Biochemist: The target is a putative tail fiber protein gp53-like C-terminal domain-containing protein from Acetobacteraceae.

Target sequence: MQRIQDPTAVSTIPPVPTLTGPVGYFTGGNPSGGIPATRVRAWWLNMLMQELVGIVEAAGITPSAAGDQVLTACRAMFGGTGRLDGNGYMRLPGGVILQWGLAVSTGANTGVVFPTGFPTRSTSIVITEQNAVGWETTPKPTIYGASSQDRFGFQCRSVRISASGIPSYESGLGFNWMAIGY

Starting minibinder: GLKEKAKKLVDDAFEFLKKYFKQKDDEKNKDTFTSKMSLEEALKYAANNIKEGLEEFGVSKKLAKETAKAALELAAKEFGKITKELIEKVIKEL

Folding the sequences together gives this model.
């Protein structure tokens, strides 16, 4: 969506004139009955054009005659793409990405690769136990921490604490993670 | 616009692949999050990031896949460990 390009176009938007008549809808009128069609006014077309071109420009897109720029701008600014899966992501408004997944520990450290790369950086990572089975009868909590994070992934550190308070590194511990970034 | 977005996506894919290959060359560095990825998985990850990023920007699925394929072909020249057969397999499965 670009502004009008024609030999008759002006370089500065004309002021909106004094508006008269009711606010309503266009009609084709009834010429045989003496009822004129609703007139298309330059100020109204300029308002419509500026609203749409404004969306394109707000997304950082140079306006052109392409027929898909408003849709592209909306997708870029508000998201509307992602991967809805057990390990997935969603783009949020303002260029923020939310990502999530499930992984299984391989010892003290478990590498996690984000479903998609953050354009700039990851910020916050939250990790929880997937299966807290038996914790209600014999407390054996797993402590999780994120380390060495960048825009492509992080290291999940995991430590299991026995009922007697002894830490151990175990494989096969399921954990959920969520990451937010840009 | 589109040219800048495509360049960013390709550069990001190369940054990821550089990290992946560095980890494979450093047998003593086991503290990396890509250490368990196969080459096929790493190439698929890089290609999907390009394809999905371009599709978000309104590029057709066909052109997005062709761009991802071209990026993997360039990666094969730079890293030297990627066969044409593997690229074709990865792109076919996108």
């Amino acid at each position: 969506m670009q502004r009008i390009q024609d030999p008759t176009a002006v370089s500065t938007i004309p002021p909106v004139p004094t508006l008269t008549g009711p606010v309503g809808y266009f009609t084709g009128g009834n010429p045989s009955g003496g009822i004129p069609a609703t007139r298309v006014r330059a100020w109204w077309l300029n308002m419509l054009m500026q609203e749409l071109v404004g969306i394109v420009e707000a997304a950082g897109i140079t306006p052109s005659a392409a027929g898909d720029q408003v849709l592209t701008a909306c997708r870029a600014m508000f998201g509307g793409t992602g991967r809805l899966d057990g390990n997935g992501y969603m783009r949020l408004p303002g260029g923020v990405i939310l990502q999530w997944g499930l992984a299984v520990s391989t010892g003290a450290n478990t590498g996690v690769v984000f479903p998609t790369g953050f354009p700039t950086r990851s910020t916050s990572i939250v990790i929880t136990e997937q299966n807290a089975v038996g914790w209600e009868t014999t407390p054996k909590p797993t402590i999780y921490g994120a380390s060495s994070q960048d825009r492509f992934g992080f290291q999940c550190r995991s430590v299991r604490i026995s009922a007697s308070g002894i830490p151990s590194y175990e494989s096969g511990l399921g954990f959920n993670w969520m990451a937010i970034g840009y | 616009g589109l040219k800048e977005k495509a360049k960013k996506l390709v550069d990001d894919a190369f940054e990821f692949l550089k990290k992946y290959f560095k980890q494979k060359d450093d047998e003593k560095n086991k503290d990396t999050f890509t250490s368990k990825m196969s080459l096929e998985e790493a190439l698929k990850y890089a290609a999907n990031n390009i394809k999905e990023g371009l599709e978000e920007f309104g590029v057709s699925k066909k052109l997005a896949k062709e761009t991802a394929k071209a990026a993997l072909e360039l990666a094969a020249k730079e890293f030297g460990k990627i066969t044409k057969e593997l690229i074709e397999k990865v792109i076919k499965e996108l």

Structural biologist: All structures and changes in binding described here are predictions, not measurements.

Biochemist: What does E52->P + F57->I do to the binder?

Structural biologist: In helix 2, E52 forms a salt bridge with target R83 and a hydrogen bond with target Y89, while F57 grazes target T72. The mutant ranks far lower, with no reliable binding pose. Proline probably disturbs the helix as well as removing those bonds, though either mutation could contribute.

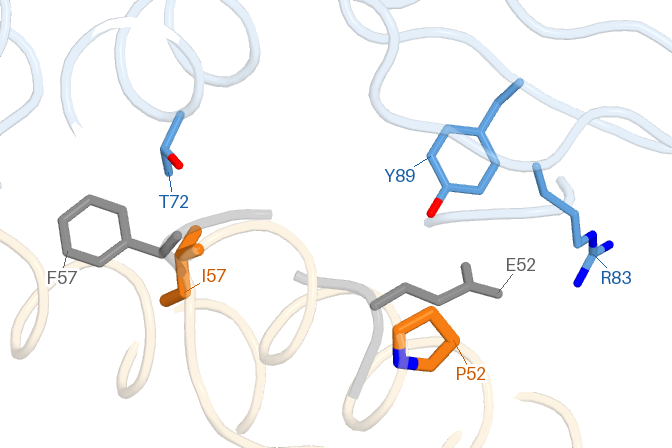
E52->P + F57->I, with old side chains gray, new ones orange, and target T72, R83 and Y89 blue. These views use one predicted model apiece and draw its polar contacts as dashes; the text goes by what most predictions agree on, which may be fewer bonds.

Biochemist: And K18->Y?

Structural biologist: K18, in helix 1, has no lasting target contact. The mutant scores level with the parent sequence. Tyrosine finds no partner either, which probably explains the tie.

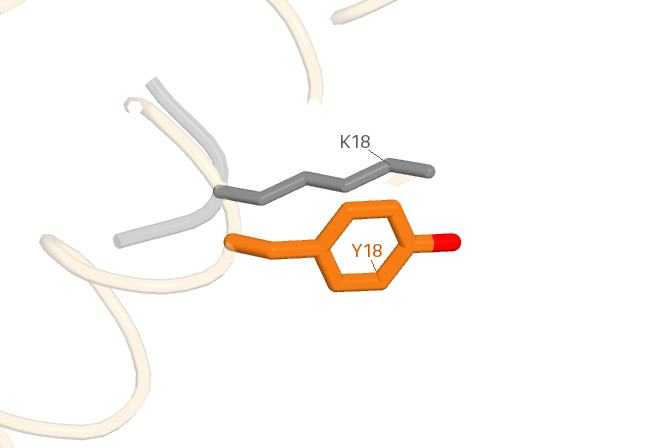
K18->Y, with no target residue near enough to show.

Biochemist: What about D31->N?

Structural biologist: This loop aspartate hydrogen-bonds to target N109 and, through its backbone, to target Q155. The ranking hardly moves. Asparagine only brushes Q155, suggesting that those bonds add little.

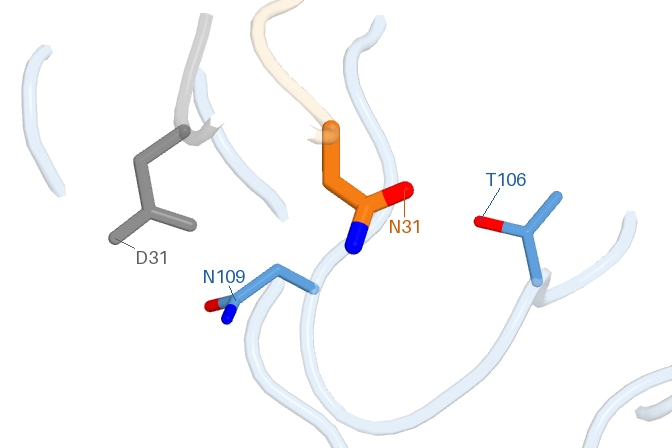
D31->N near target T106 and N109, with the old binder overlaid on the new pose.

Biochemist: How does Y45->I + N48->Y fare?

Structural biologist: In helix 2, Y45 lies across target V113 through T116 and hydrogen-bonds to the F114 backbone, while N48 just reaches target R83. The calculation strongly disfavors the pair. No dependable pose emerges, plausibly because isoleucine cannot cover the ring's footprint, although the added bulk at 48 could also matter.

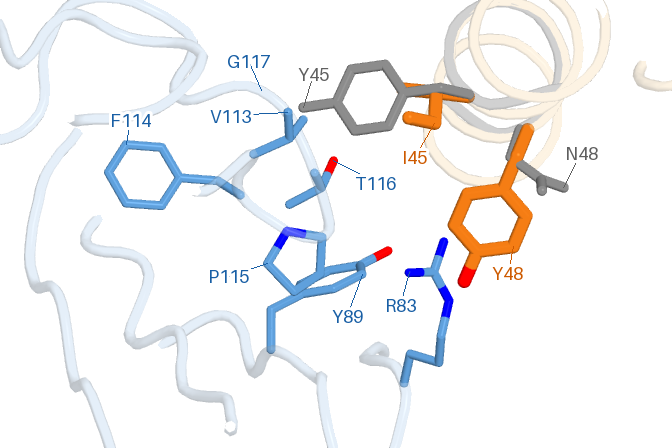
Y45->I + N48->Y overlaid on the earlier pose, beside target R83, Y89 and V113 through G117.

Biochemist: What happens with D31->Q?

Structural biologist: D31 still has its bonds to target N109 and Q155, and this mutant ranks about the same. Glutamine rests against N109 and makes backbone hydrogen bonds to both, so the negative charge seems dispensable.

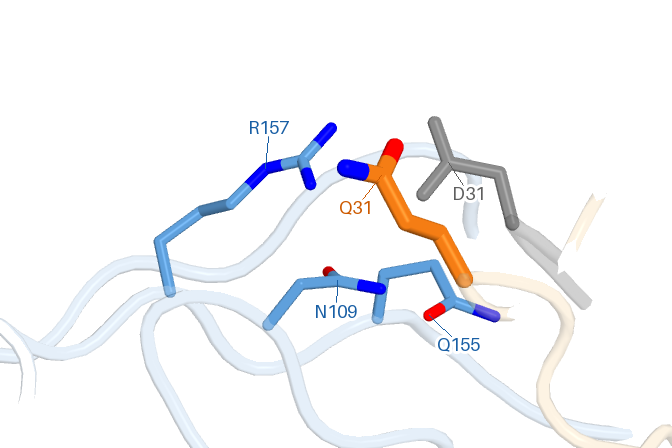
D31->Q beside target N109, Q155 and R157.

Biochemist: And K36->P + Y45->F?

Structural biologist: Loop residue K36 skims target T106, and Y45 covers target V113 through T116, bonding to the backbone there. The mutant scores far below the parent sequence. Its placement is uncertain. Phenylalanine keeps the ring but lacks the hydrogen-bonding hydroxyl, and proline restricts the loop; either could be responsible.

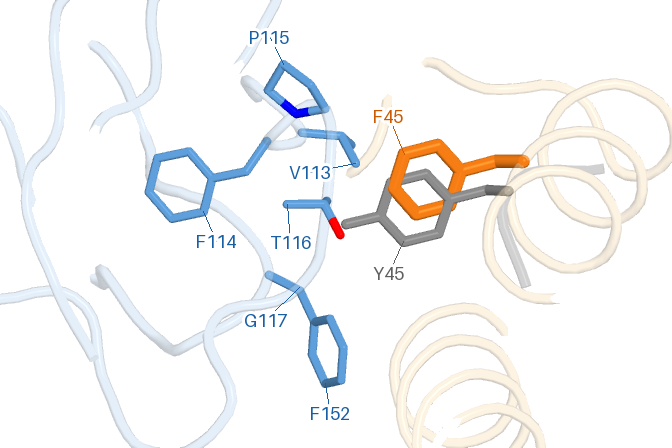
Y45->F beside target V113 through G117 and F152.

Biochemist: What about F14->L + D31->N?

Structural biologist: F14, in helix 1, makes no consistent contact, while D31 bonds to target N109 and Q155. The calculation has no real preference, so the starting binder remains the parent sequence. L14 stays out of the interface and N31 keeps the backbone bond to Q155, suggesting little disturbance.

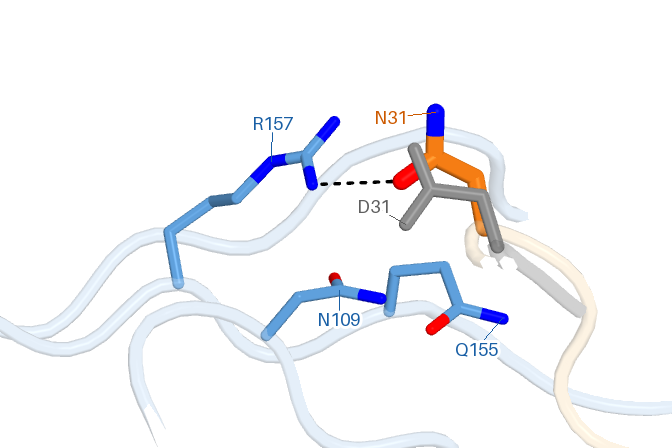
D31->N beside target N109, Q155 and R157.

Biochemist: How about F33->K + T34->Y?

Structural biologist: In the loop, F33 sits against target G111, V113, D150 and F152 through F154, while T34 grazes V113. This mutant ranks higher and becomes the parent sequence. K33 forms a salt bridge with D150, hydrogen-bonds to the target's S148 backbone and still touches G153 and F154. Y34 meets V113 and F152 and hydrogen-bonds to D150. Giving that aspartate polar partners while retaining nonpolar contact probably helps, but neither mutation can take sole credit.

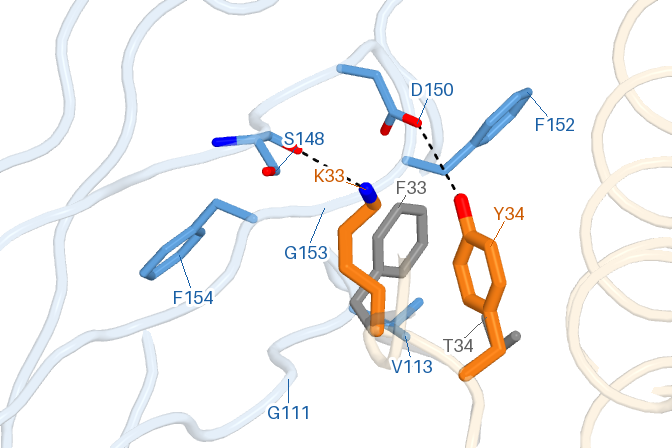
F33->K + T34->Y among target V113, S148, D150 and F152 through F154.

Biochemist: What does F16->Q + N49->K do?

Structural biologist: F16, in helix 1, leans on target F152, and N49, in helix 2, hydrogen-bonds to target T116 and the G117 backbone. The pair ranks far lower. With no trustworthy pose, I can only suggest that it sacrifices aromatic contact or puts a charge where it fits poorly.

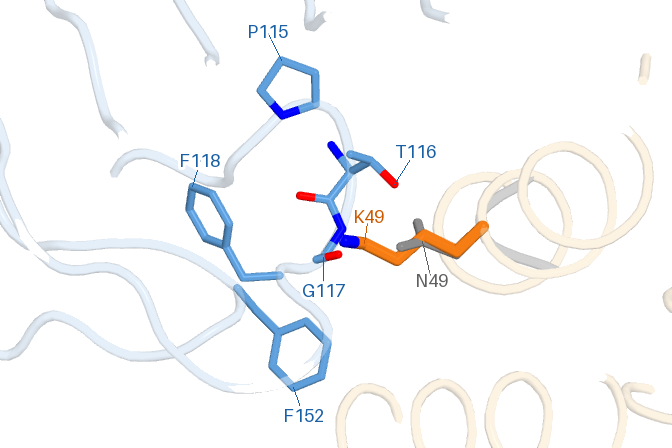
N49->K overlaid on the earlier pose, near target P115 through F118 and F152.

Biochemist: And F16->M + E52->K?

Structural biologist: F16 touches target F152, while E52 engages target R83 and Y89. This mutant is heavily disfavored by the calculation, and no convincing complex appears. Lysine facing R83 would replace attraction with repulsion, though losing the F16 ring may also cost something.

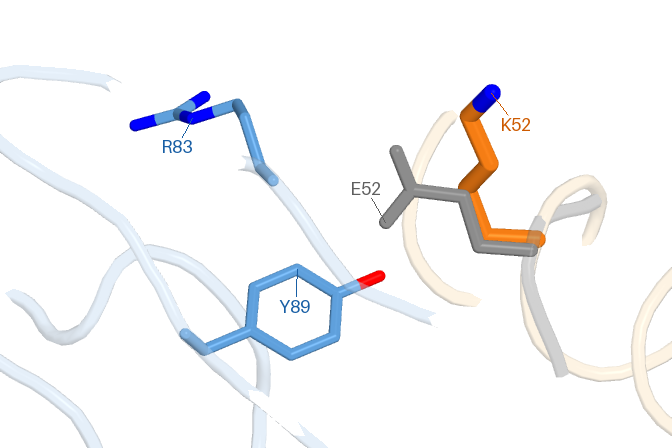
E52->K beside target R83 and Y89.

Biochemist: What comes of K19->N + N49->I?

Structural biologist: K19, in helix 1, forms a salt bridge with target D150 and touches target F152; N49 bonds to target T116 and G117. The mutant scores above the parent sequence, and both mutations are kept. N19 only brushes F152, and I49 lightly meets T116, G117 and F152.

Nearby, binder K33 trades target S148 and F154 for V113 and F152, binder Y45 gains a bond to the T116 backbone, and binder Y34 loses its bond to D150. The interface may settle differently, but these contacts do not clearly explain the gain.

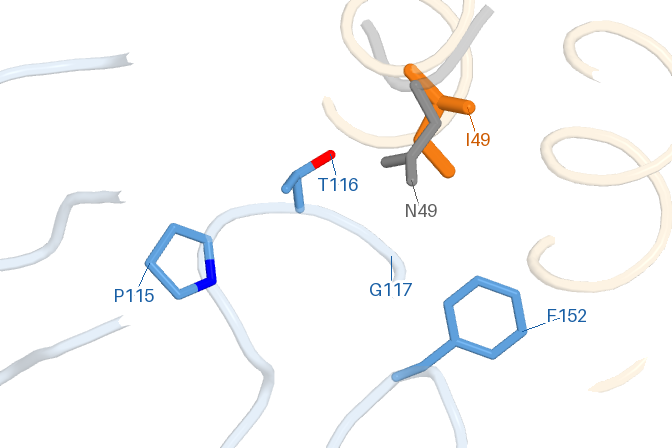
N49->I beside target P115, T116, G117 and F152.

Biochemist: What about K33->Q?

Structural biologist: K33 pairs with target D150 and lies along target G111, V113, F152 and G153. Glutamine ranks lower, so lysine stays. Q33 hydrogen-bonds to target Q155 and the S148 backbone and touches target V112, G153 and F154, but the salt bridge is gone. Binder D31 also loses its Q155 bond, and binder Y34 its V113 contact. A long, positive side chain seems to suit this spot better.

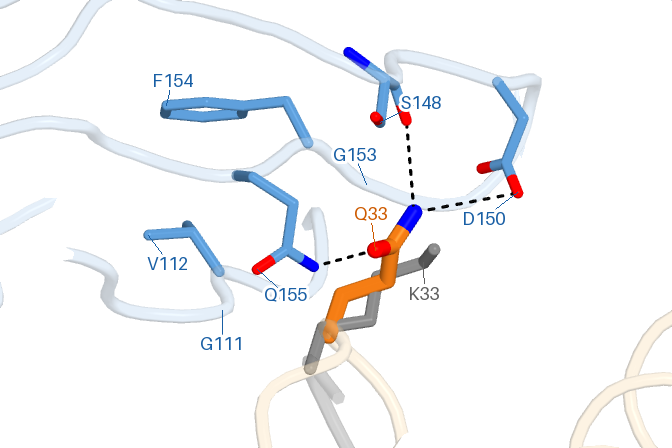
K33->Q among target V112, S148, D150 and G153 through Q155.

Biochemist: And E15->I + Y45->I?

Structural biologist: E15, in helix 1, forms a salt bridge with target R151 and touches target F152. Y45 covers target V113 through T116, bonding to the backbone at F114, T116 and G117. The result scores far below the parent sequence. I15 retains only F152 and I45 only V113. Binder F16 gains contact with V113, while binder K33 loses V113 and F152. The missing salt bridge and tyrosine contacts are both plausible causes.

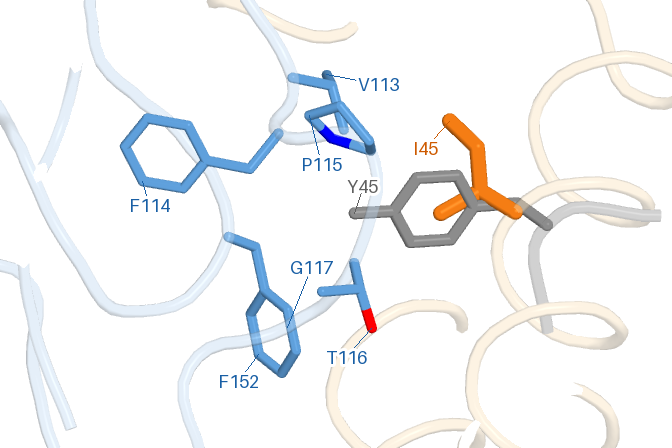
Y45->I beside target V113 through G117 and F152.

Biochemist: How does E56->S fare?

Structural biologist: E56, in helix 2, rests against target T81 and R91, though its initial salt bridge with R91 is already absent. The calculation favors serine, which is carried forward. S56 touches the same residues, and binder D31 loses contact with target N109. Perhaps a small neutral side chain fits more easily than an unpaired glutamate, but the contacts leave the reason open.

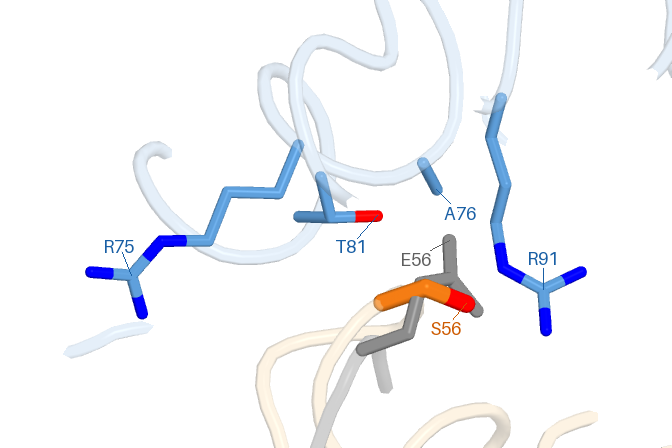
E56->S near target R75, A76, T81 and R91.

Biochemist: What happens with D12->Y + F57->L?

Structural biologist: D12, in helix 1, forms a salt bridge with target R151, and F57 grazes target T72. The mutant ranks far lower and is dropped. Y12 lies against target P119 and R151, while L57 has no stable contact. Binder K8 loses its bond to the P119 backbone and its proximity to R151. Ring contact probably cannot replace the charge pair, although the mutation at 57 may contribute.

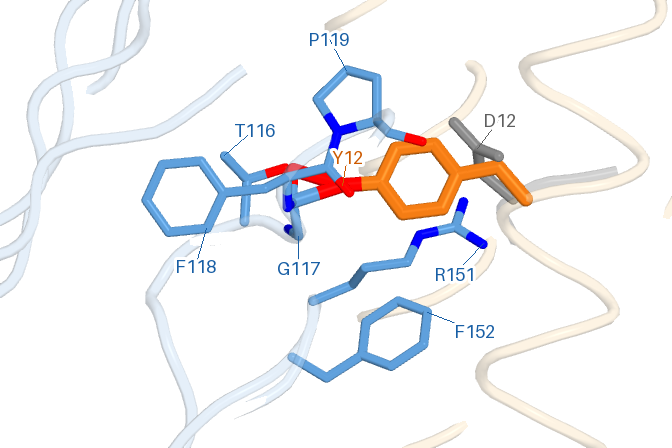
D12->Y near target P119, R151 and F152.

Biochemist: Which sequence comes out best overall?

Structural biologist: The one carrying K19->N + F33->K + T34->Y + N49->I + E56->S. It ranks far higher than the start and has a confidently predicted interface.

Final sequence: GLKEKAKKLVDDAFEFLKNYFKQKDDEKNKDTKYSKMSLEEALKYAANIIKEGLESFGVSKKLAKETAKAALELAAKEFGKITKELIEKVIKEL

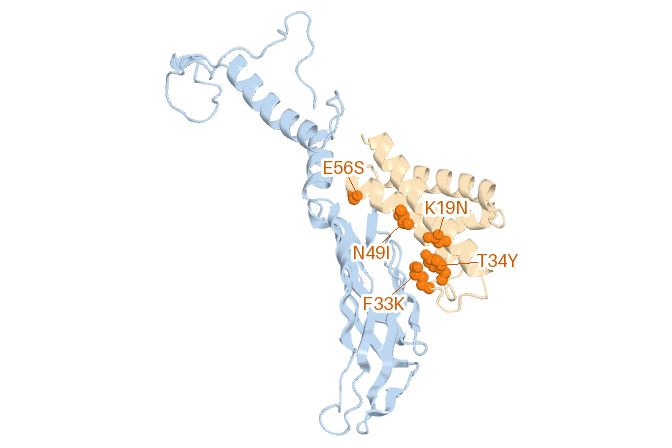
The final complex, with the target pale blue, the binder pale orange and side chains changed from the start as orange spheres.

Biochemist: So what does this target want from a binder?

Structural biologist: The predictions favor nonpolar contact around target V113 and F152, bordered by complementary charges. On the binder, that means tyrosine at 45 for both surface coverage and backbone hydrogen bonds, supported by F16, Y34 and M37. Acidic residues at 12 and 15 face target R151, glutamate at 52 meets target R83 and Y89, and lysine at 33 reaches target D150. Serine is preferred to glutamate at 56, and N19 and I49 are favored as a pair. Binder positions 14, 18 and 31 tolerate the substitutions tried.

The predictions argue against glutamine at 33. They also discourage replacing Y45 or F16, removing the acids at 12, 15 or 52, and putting proline in helix 2, although these warnings all rest on double mutants.